Designing a minibinder against Ruminococcus CheW

Our target is CheW from Ruminococcus, a member of the family of coupling proteins in bacterial chemotaxis. The site is a largely hydrophobic stretch of strands and loops, with a helix at one edge. Every structure and binding effect we discuss is a computer prediction, with no measurement behind it.

Here is the target sequence: MADVYELLDNGGQLLTFTAGGEYYGFYILDVADIIEMPAFTVIPTAPPYVLGLMNHRGKAVPVMDLRLRLGLPKGDYDDRSCVIVIEVNTMQCGLAVDRVSDVENITTDMIARSPVDTGLVKGFVIRDGRPRIAILDPESVART

And here is the starting binder, 70 residues long: NIRRIFSRAYRRAIRRGGASRRHRREVRLRLRMYEQFYLALEAAEENGSDDEEMKQVIRDSKAEIERLLQ

A model of the two together, with the target as the first chain:
Amino acid sequence: MADVYELLDNGGQLLTFTAGGEYYGFYILDVADIIEMPAFTVIPTAPPYVLGLMNHRGKAVPVMDLRLRLGLPKGDYDDRSCVIVIEVNTMQCGLAVDRVSDVENITTDMIARSPVDTGLVKGFVIRDGRPRIAILDPESVART
Amino acid sequence: NIRRIFSRAYRRAIRRGGASRRHRREVRLRLRMYEQFYLALEAAEENGSDDEEMKQVIRDSKAEIERLLQ
Repeated sequence: MADVYELLDNGGQLLTFTAGGEYYGFYILDVADIIEMPAFTVIPTAPPYVLGLMNHRGKAVPVMDLRLRLGLPKGDYDDRSCVIVIEVNTMQCGLAVDRVSDVENITTDMIARSPVDTGLVKGFVIRDGRPRIAILDPESVART
Repeated sequence: NIRRIFSRAYRRAIRRGGASRRHRREVRLRLRMYEQFYLALEAAEENGSDDEEMKQVIRDSKAEIERLLQ
């Protein structure tokens, strides 16, 4: 389990992926797994951005739709869609995303911090001639 | 029942880490996340699954949360 601010301060490896045509990333040390879209057990009382529960290696893990969690329009999943399993405070949470891309080596000169501390995105990877990557905070994303 | 477990966990965390406003907020937010997840597990167990294997996985996950709060 790692703190997103460790990445922002020191650089490191970022798992990159897409949702809604935009690039996002998690510090790789917060990523526990990447899996194909599973079947979900319904959680009757959950917010609309929660897809349900999955059995992941013997643990019940809630899975969210990342587009909806970010306030973006819902889309359809296909055979290239994935769930990224992140670890937060010894619990796991899954995020359904459009496409997983690559693991990128990020240095601090590429990072611009978000000016607000209350959002889900804590910084951006900015590189000449490439699309920016929004750096997500796992704890903020998992919090309802 | 579960409310008593969370109340005890809150008081224990405050005794160990102190009573500053920031620390109290951080403890409250963490424990709220566990509580919300626990309640979601209960709801799914009761109304969300006919699969006995999944029901057992849910029960095991609830028990793990209870142990973490001790």

The binder presents its second and third helices. From the second, Met33, Phe37 and Leu41 cover target Val88, Met91, Pro62 and Leu53, while Tyr34 and Gln36 make hydrogen bonds. From the third, Met54, Val57 and Ile58 lie along the target strands around Leu53 and Ala60. Substitutions are always in the binder, and each candidate is built on, and compared with, the best design so far.

Candidate 1. We begin with p.Ala44Arg/p.Glu53Asn, which is expected to reduce affinity sharply. Binder Ala44 originally grazes target Val42, Ile43, Pro44 and Leu53, and binder Glu53 grazes target Asn55. Neither replacement keeps a lasting contact, and the binder docks differently. A long, charged arginine may fit poorly in that nonpolar spot, though we cannot separate the two substitutions.

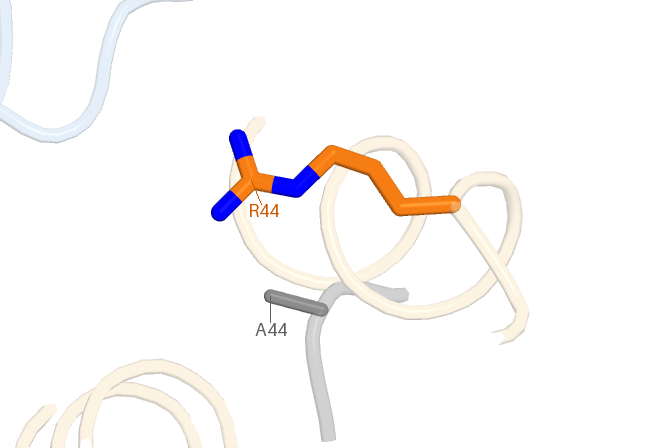
Here p.Ala44Arg is shown with the old binder laid onto the new pose, old side chain gray and new orange; target residues, blue in these close-ups, are too distant to appear. Dashes in these pictures mark polar contacts in a single prediction; the text counts only contacts that most of the models share.

Candidate 2. With p.Ala40Val/p.Glu53Gln, affinity is expected to stay about the same. The larger valine rests against target Ile43, which alanine only brushes, and binder position 53 remains at the fringe of target Asn55. Elsewhere, binder Met54 loses target Thr41 while Tyr34 and Gln36 add contacts, so small gains and losses may cancel.

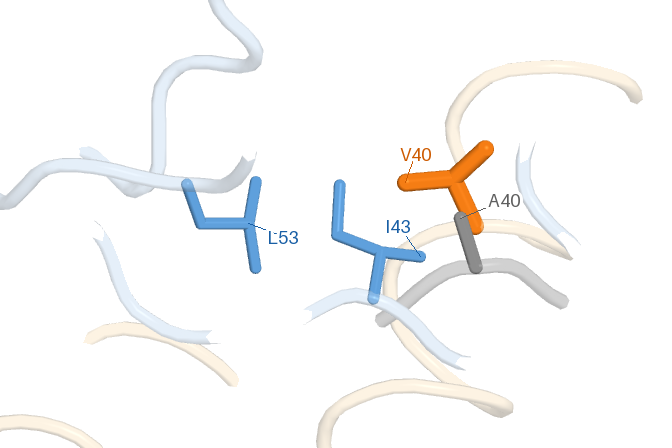
The p.Ala40Val substitution beside target Ile43 and Leu53.

Candidate 3. Next, p.Leu29Phe/p.Tyr34Gln/p.Ala43Val is expected to reduce affinity. Phe29 loosens the leucine's hold on target Arg143. Gln34 still meets target Met91 but lacks the tyrosine's hydrogen bonds to target Asn89 and Thr90. Val43 gains packing on target Pro44 and Thr45, and binder Glu64 pairs with target Lys59, yet these additions apparently fall short. No single substitution can be blamed.

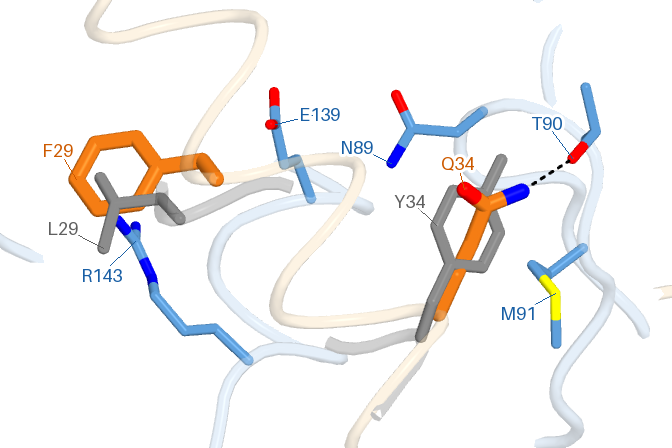
The p.Tyr34Gln and p.Leu29Phe substitutions with target Asn89, Thr90, Met91, Glu139 and Arg143.

Candidate 4. For p.Met33Val/p.Glu53Asn/p.Ser61Trp, we expect a large reduction in affinity. No reliable docking emerges, so we can only reason from the old contacts. Valine may be too short to replace Met33 against target Val88, Asn89 and Met91. Tryptophan may also crowd the spot where little Ser61 hydrogen-bonds to the backbone of target Ala60.

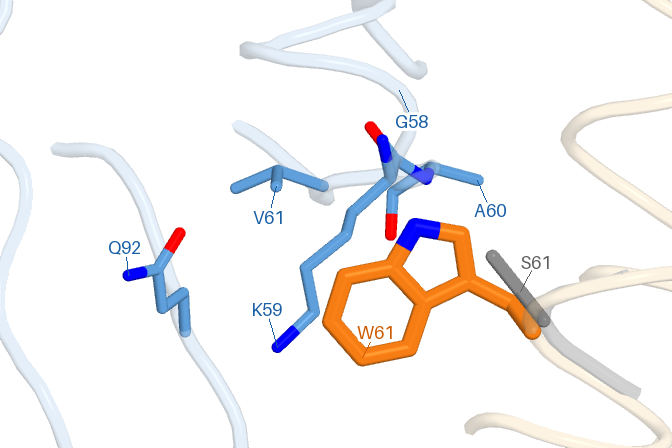
The p.Ser61Trp variant laid onto the earlier pose, near target Gly58, Lys59, Ala60, Val61 and Gln92.

Candidate 5. The combination p.His23Arg/p.Phe37Leu/p.Val57Ile is expected to reduce affinity. Binder position 23 stays away from the target, and Leu37 keeps the phenylalanine's partners, target Pro62 and Met91. Ile57 adds target Gly58 to the valine's contacts with target Asn55, Lys59 and Ala60. The contacts do not explain this loss.

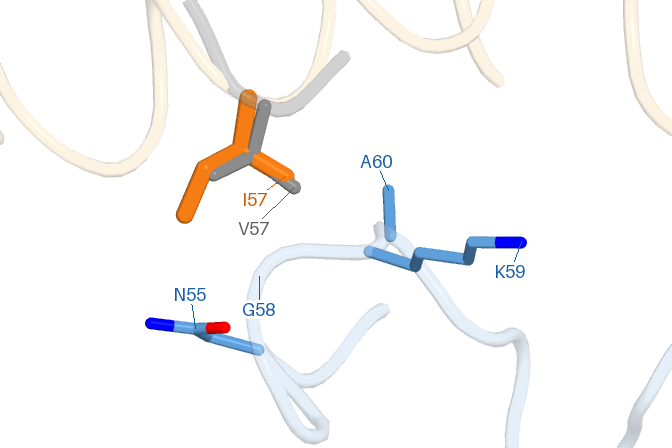
The p.Val57Ile substitution among target Asn55, Gly58, Lys59 and Ala60.

Candidate 6. Now take p.Arg30Ser/p.Tyr34Thr/p.Ser49Gln, where little change in affinity is expected. Ser30 largely releases target Asn89, and position 49 loses its faint touch on target Thr41. Thr34 keeps target Met91 but gives up both of the tyrosine's hydrogen bonds. Those bonds therefore seem dispensable, and their loss alone is unlikely to explain candidate 3.

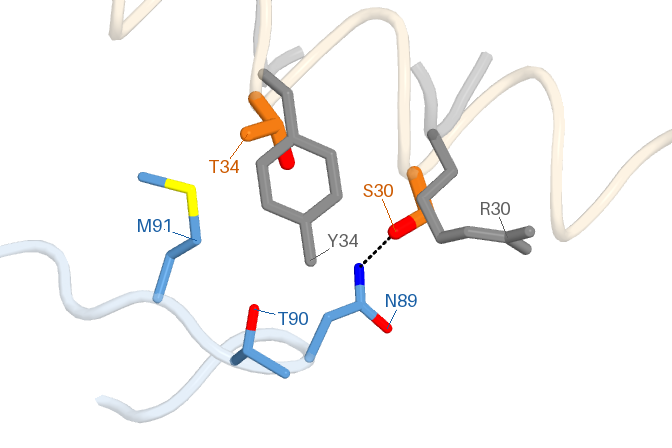
The p.Tyr34Thr and p.Arg30Ser substitutions facing target Asn89, Thr90 and Met91.

Candidate 7. The pair p.Gln36His/p.Met54Arg is expected to reduce affinity severely. The complex cannot be modelled with confidence. Beforehand, binder Gln36 hydrogen-bonds to target Thr144, and binder Met54 nestles among target Thr41, Leu53, Met54 and Asn55. Burying a charge there would plausibly be costly, although the histidine may contribute too.

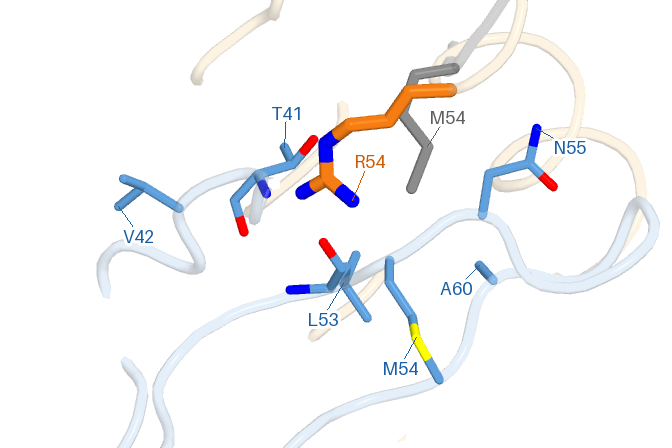
The p.Met54Arg variant laid onto the earlier pose, with target Thr41, Val42, Leu53, Met54, Asn55 and Ala60.

Candidate 8. With p.Gly48Phe/p.Met54Tyr, a steep reduction in affinity is expected. Again we have no trustworthy docking. Phenylalanine adds bulk to a binder loop that skims target Thr41 and Val42, and tyrosine puts a rigid ring in place of a pliable chain. Both replacements of binder Met54 suggest a need for something flexible and nonpolar, but neither is tested alone.

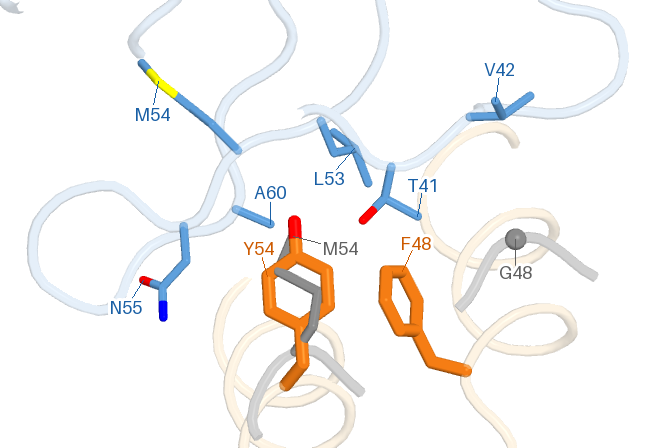
The p.Met54Tyr and p.Gly48Phe substitutions near target Thr41, Val42, Leu53, Met54, Asn55 and Ala60.

Candidate 9. We turn to p.Met33Trp/p.Leu41His, which is expected to enhance affinity. Trp33 keeps the methionine's contacts with target Val88, Asn89 and Met91, extends to target Ala142 and Arg143, and hydrogen-bonds to the backbone of target Asn89. His41 trades packing on target Leu53 for packing and a backbone hydrogen bond at target Ala60. Both rings combine nonpolar surface with a polar nitrogen, and either could be helping. We carry both forward in the new best design so far.

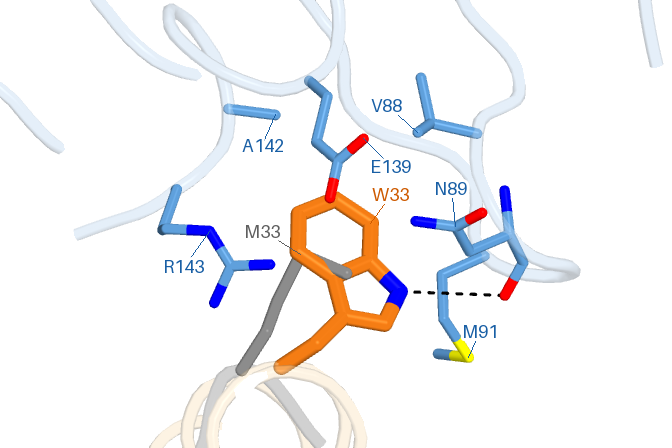
The p.Met33Trp substitution with target Val88, Asn89, Met91, Glu139, Ala142 and Arg143.

Candidate 10. On that background, p.Tyr34Ile/p.Ile65Trp is expected to reduce affinity greatly. The binder finds no convincing placement. Both original residues touch target Met91, and Tyr34 also bonds to target Asn89 and Thr90. Since threonine is tolerated at position 34 in candidate 6, crowding by Trp65 is a reasonable suspicion, though an unproven one.

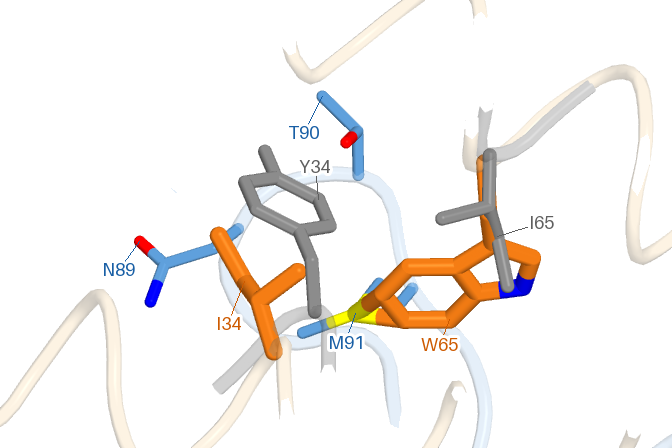
The p.Tyr34Ile and p.Ile65Trp substitutions around target Asn89, Thr90 and Met91.

Candidate 11. For p.Glu26Ala/p.Gln36Phe/p.Lys62Met, enhanced affinity is expected. The binder shifts on the target. Phe36 exchanges the glutamine's backbone hydrogen bonds at target Ala142 and Thr144 for a hydrophobic patch of target Ile43, Pro47 and Pro62, a natural setting for an aromatic ring. Ala26 reaches target Asn89, which the glutamate does not, while binder position 62 stays out of contact. Binder Trp33 leaves target Val88 and Asn89, and binder Arg25 gains a salt bridge to target Glu139. The credit belongs to the set, and all three substitutions enter the best design so far.

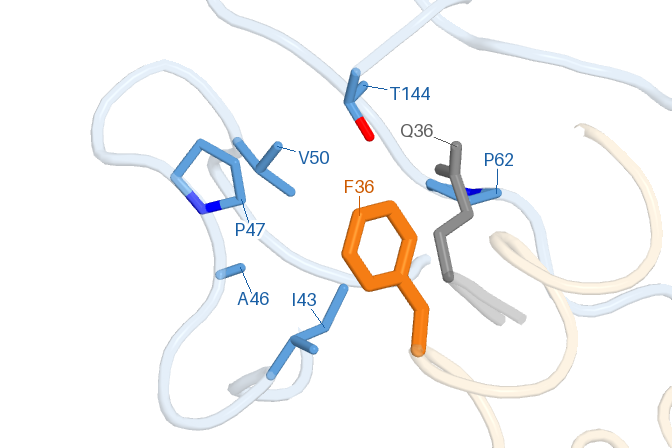
The p.Gln36Phe substitution, old binder laid onto the new pose, with target Ile43, Ala46, Pro47, Val50, Pro62 and Thr144.

Candidate 12. Affinity is expected to hold roughly steady with p.Ile14Leu/p.Phe37Leu/p.Leu39Tyr. In the shifted pose, binder Phe37 covers target Leu53, Ala60 and Pro62, and leucine retains the first two. Tyr39, like the leucine before it, only skirts target Pro44 and Thr45, and binder position 14 lies outside the interface. A smaller hydrophobic side chain seems sufficient at position 37 here.

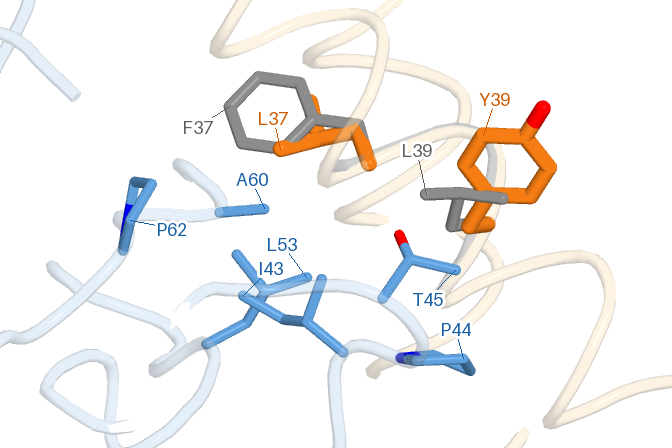
The p.Phe37Leu and p.Leu39Tyr substitutions with target Ile43, Pro44, Thr45, Leu53, Ala60 and Pro62.

Candidate 13. Then comes p.Glu42Arg/p.Ala43Gly, expected to leave affinity essentially unchanged. The charge reversal at binder position 42 has no lasting partner on the target. Glycine removes the methyl group that rests on target Pro44, which suggests that this peripheral contact contributes little.

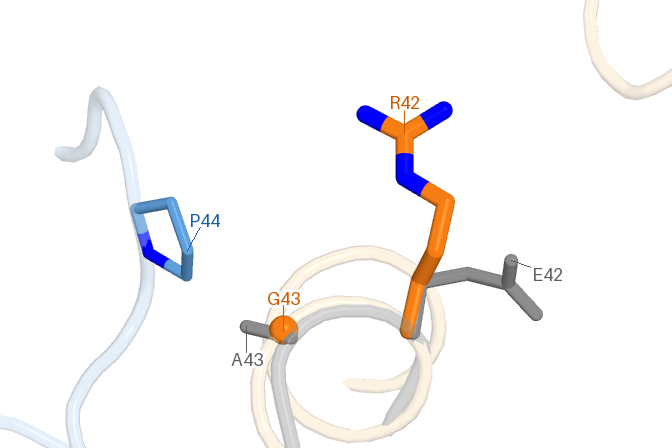
The p.Ala43Gly and p.Glu42Arg substitutions near target Pro44.

Candidate 14. With p.Asn1Asp/p.Phe37Leu/p.Asn47Arg, we expect comparable affinity. Leu37 again keeps target Leu53 and Ala60 while letting go of target Pro62. The binder's first residue makes no contact in either form, and Arg47 comes just within reach of target Thr41 and Val42, probably too lightly to matter.

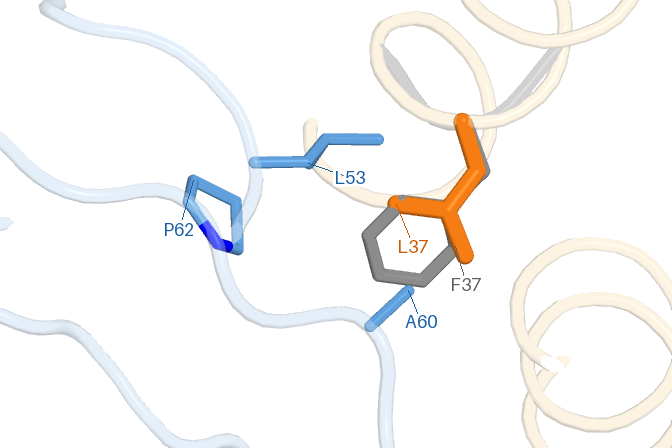
The p.Phe37Leu substitution against target Leu53, Ala60 and Pro62.

Candidate 15. The pair p.Arg3Glu/p.Phe37Leu is expected to make no appreciable difference to affinity. Position 3, on the binder's first helix, is clear of the target with either charge. Leu37 gives up target Pro62 as before, and a new hydrogen bond from binder Arg30 to target Thr90 brings no evident net benefit.

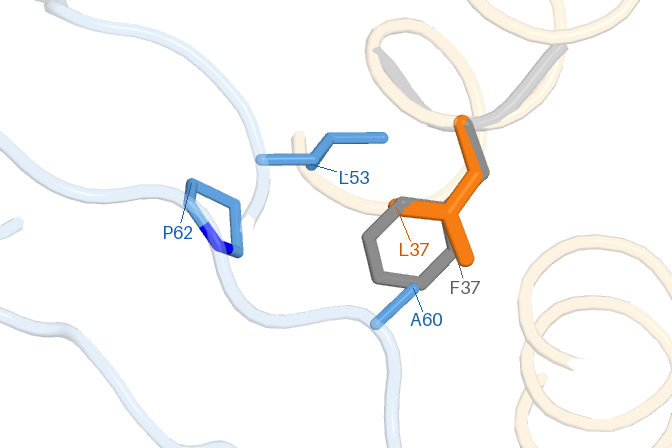
Target Leu53, Ala60 and Pro62 around the p.Phe37Leu substitution.

Candidate 16. Consider p.Leu29Asn/p.Trp33Leu, which is expected to reduce affinity. Polar Asn29 abandons the leucine's packing on target Val88 and Met91. Leu33 still meets target Pro62 and Met91, but loses the tryptophan's reach to target Cys93 and Ala142 and its hydrogen bond to the backbone of target Gln92. Neighboring contacts loosen too, including binder Phe36 on target Pro62. Together, these positions appear to provide important hydrophobic cover.

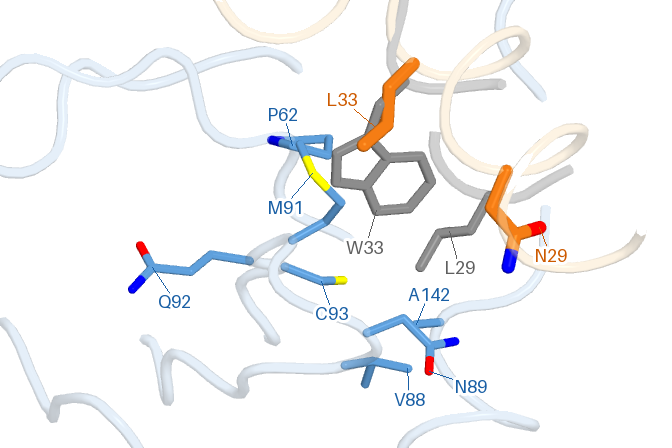
The p.Trp33Leu and p.Leu29Asn substitutions with target Pro62, Val88, Asn89, Met91, Gln92, Cys93 and Ala142.

Candidate 17. For p.Phe37Leu/p.Leu39Tyr/p.Asn47Arg, the expected affinity hardly moves. Leu37 stays on target Leu53 and Ala60 without reaching target Pro62, while Tyr39 and Arg47 merely brush the target loop from Thr41 to Thr45. Binder Met54 slips off target Thr41, apparently at little cost.

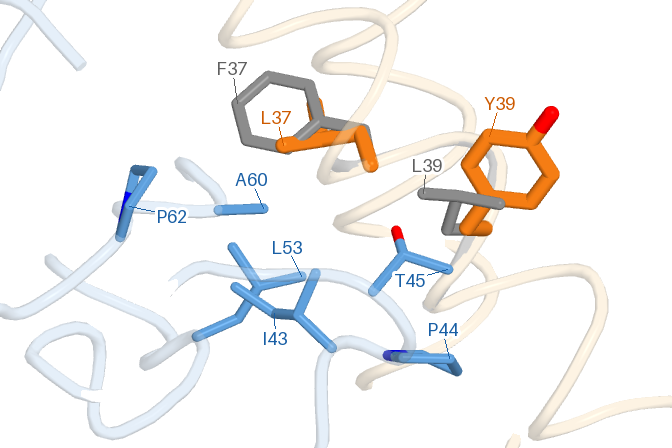
The p.Phe37Leu and p.Leu39Tyr substitutions beside target Ile43, Pro44, Thr45, Leu53, Ala60 and Pro62.

Candidate 18. Much the same affinity is expected from p.Phe37Leu/p.Asn47Arg. Arg47 adds only a glancing approach to target Thr41 and Val42, and Leu37 once more drops target Pro62. Binder Trp33 and Phe36 also cover that proline, which may be why leucine is tolerated in this pose.

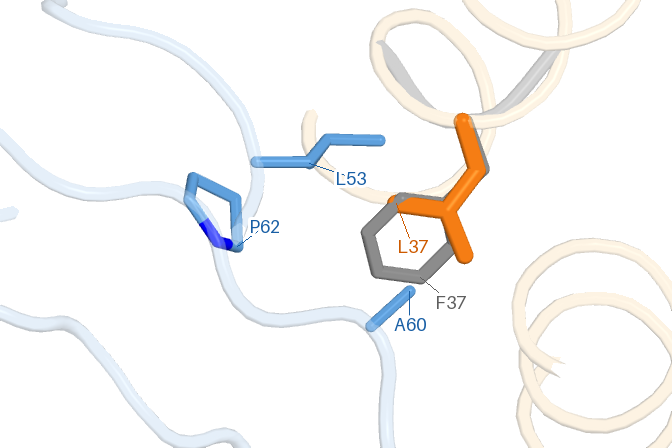
The p.Phe37Leu substitution with target Leu53, Ala60 and Pro62.

The best design overall is candidate 11, carrying p.Glu26Ala/p.Met33Trp/p.Gln36Phe/p.Leu41His/p.Lys62Met. Its interface is modelled with confidence, and it is expected to enhance affinity greatly over the start.

Here is its sequence: NIRRIFSRAYRRAIRRGGASRRHRRAVRLRLRWYEFFYLAHEAAEENGSDDEEMKQVIRDSMAEIERLLQ

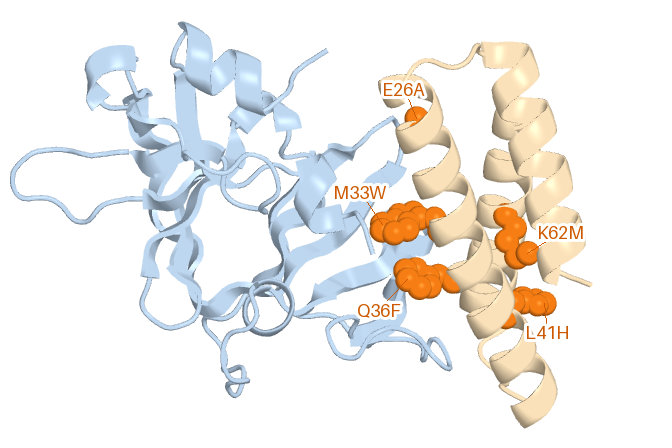
The whole final complex, with the target pale blue, the binder pale orange and the side chains that differ from the start as orange spheres.

So what does this target want? The predictions favor a continuous hydrophobic face on the binder's second helix. That means leucine at 29 against target Val88 and Met91, tryptophan at 33 spanning target Pro62 to Ala142 and bonding to the Gln92 backbone, and phenylalanine at 36 on target Ile43, Pro47 and Pro62. Position 37, over target Leu53 and Ala60, accepts phenylalanine or leucine in the final pose. At the rim, binder Arg25 pairs with target Glu139, and Arg32 bonds to target Thr144.

On the third helix, they favor keeping flexible Met54, nonpolar Val57, Ile58 and Ile65, and a small Ser61 that bonds to the target Ala60 backbone. They argue against arginine at binder position 44 or 54, bulky rings at 48, 54, 61 or 65, and smaller side chains at 29 and 33. Each warning comes from combined substitutions, so we hold it with some caution.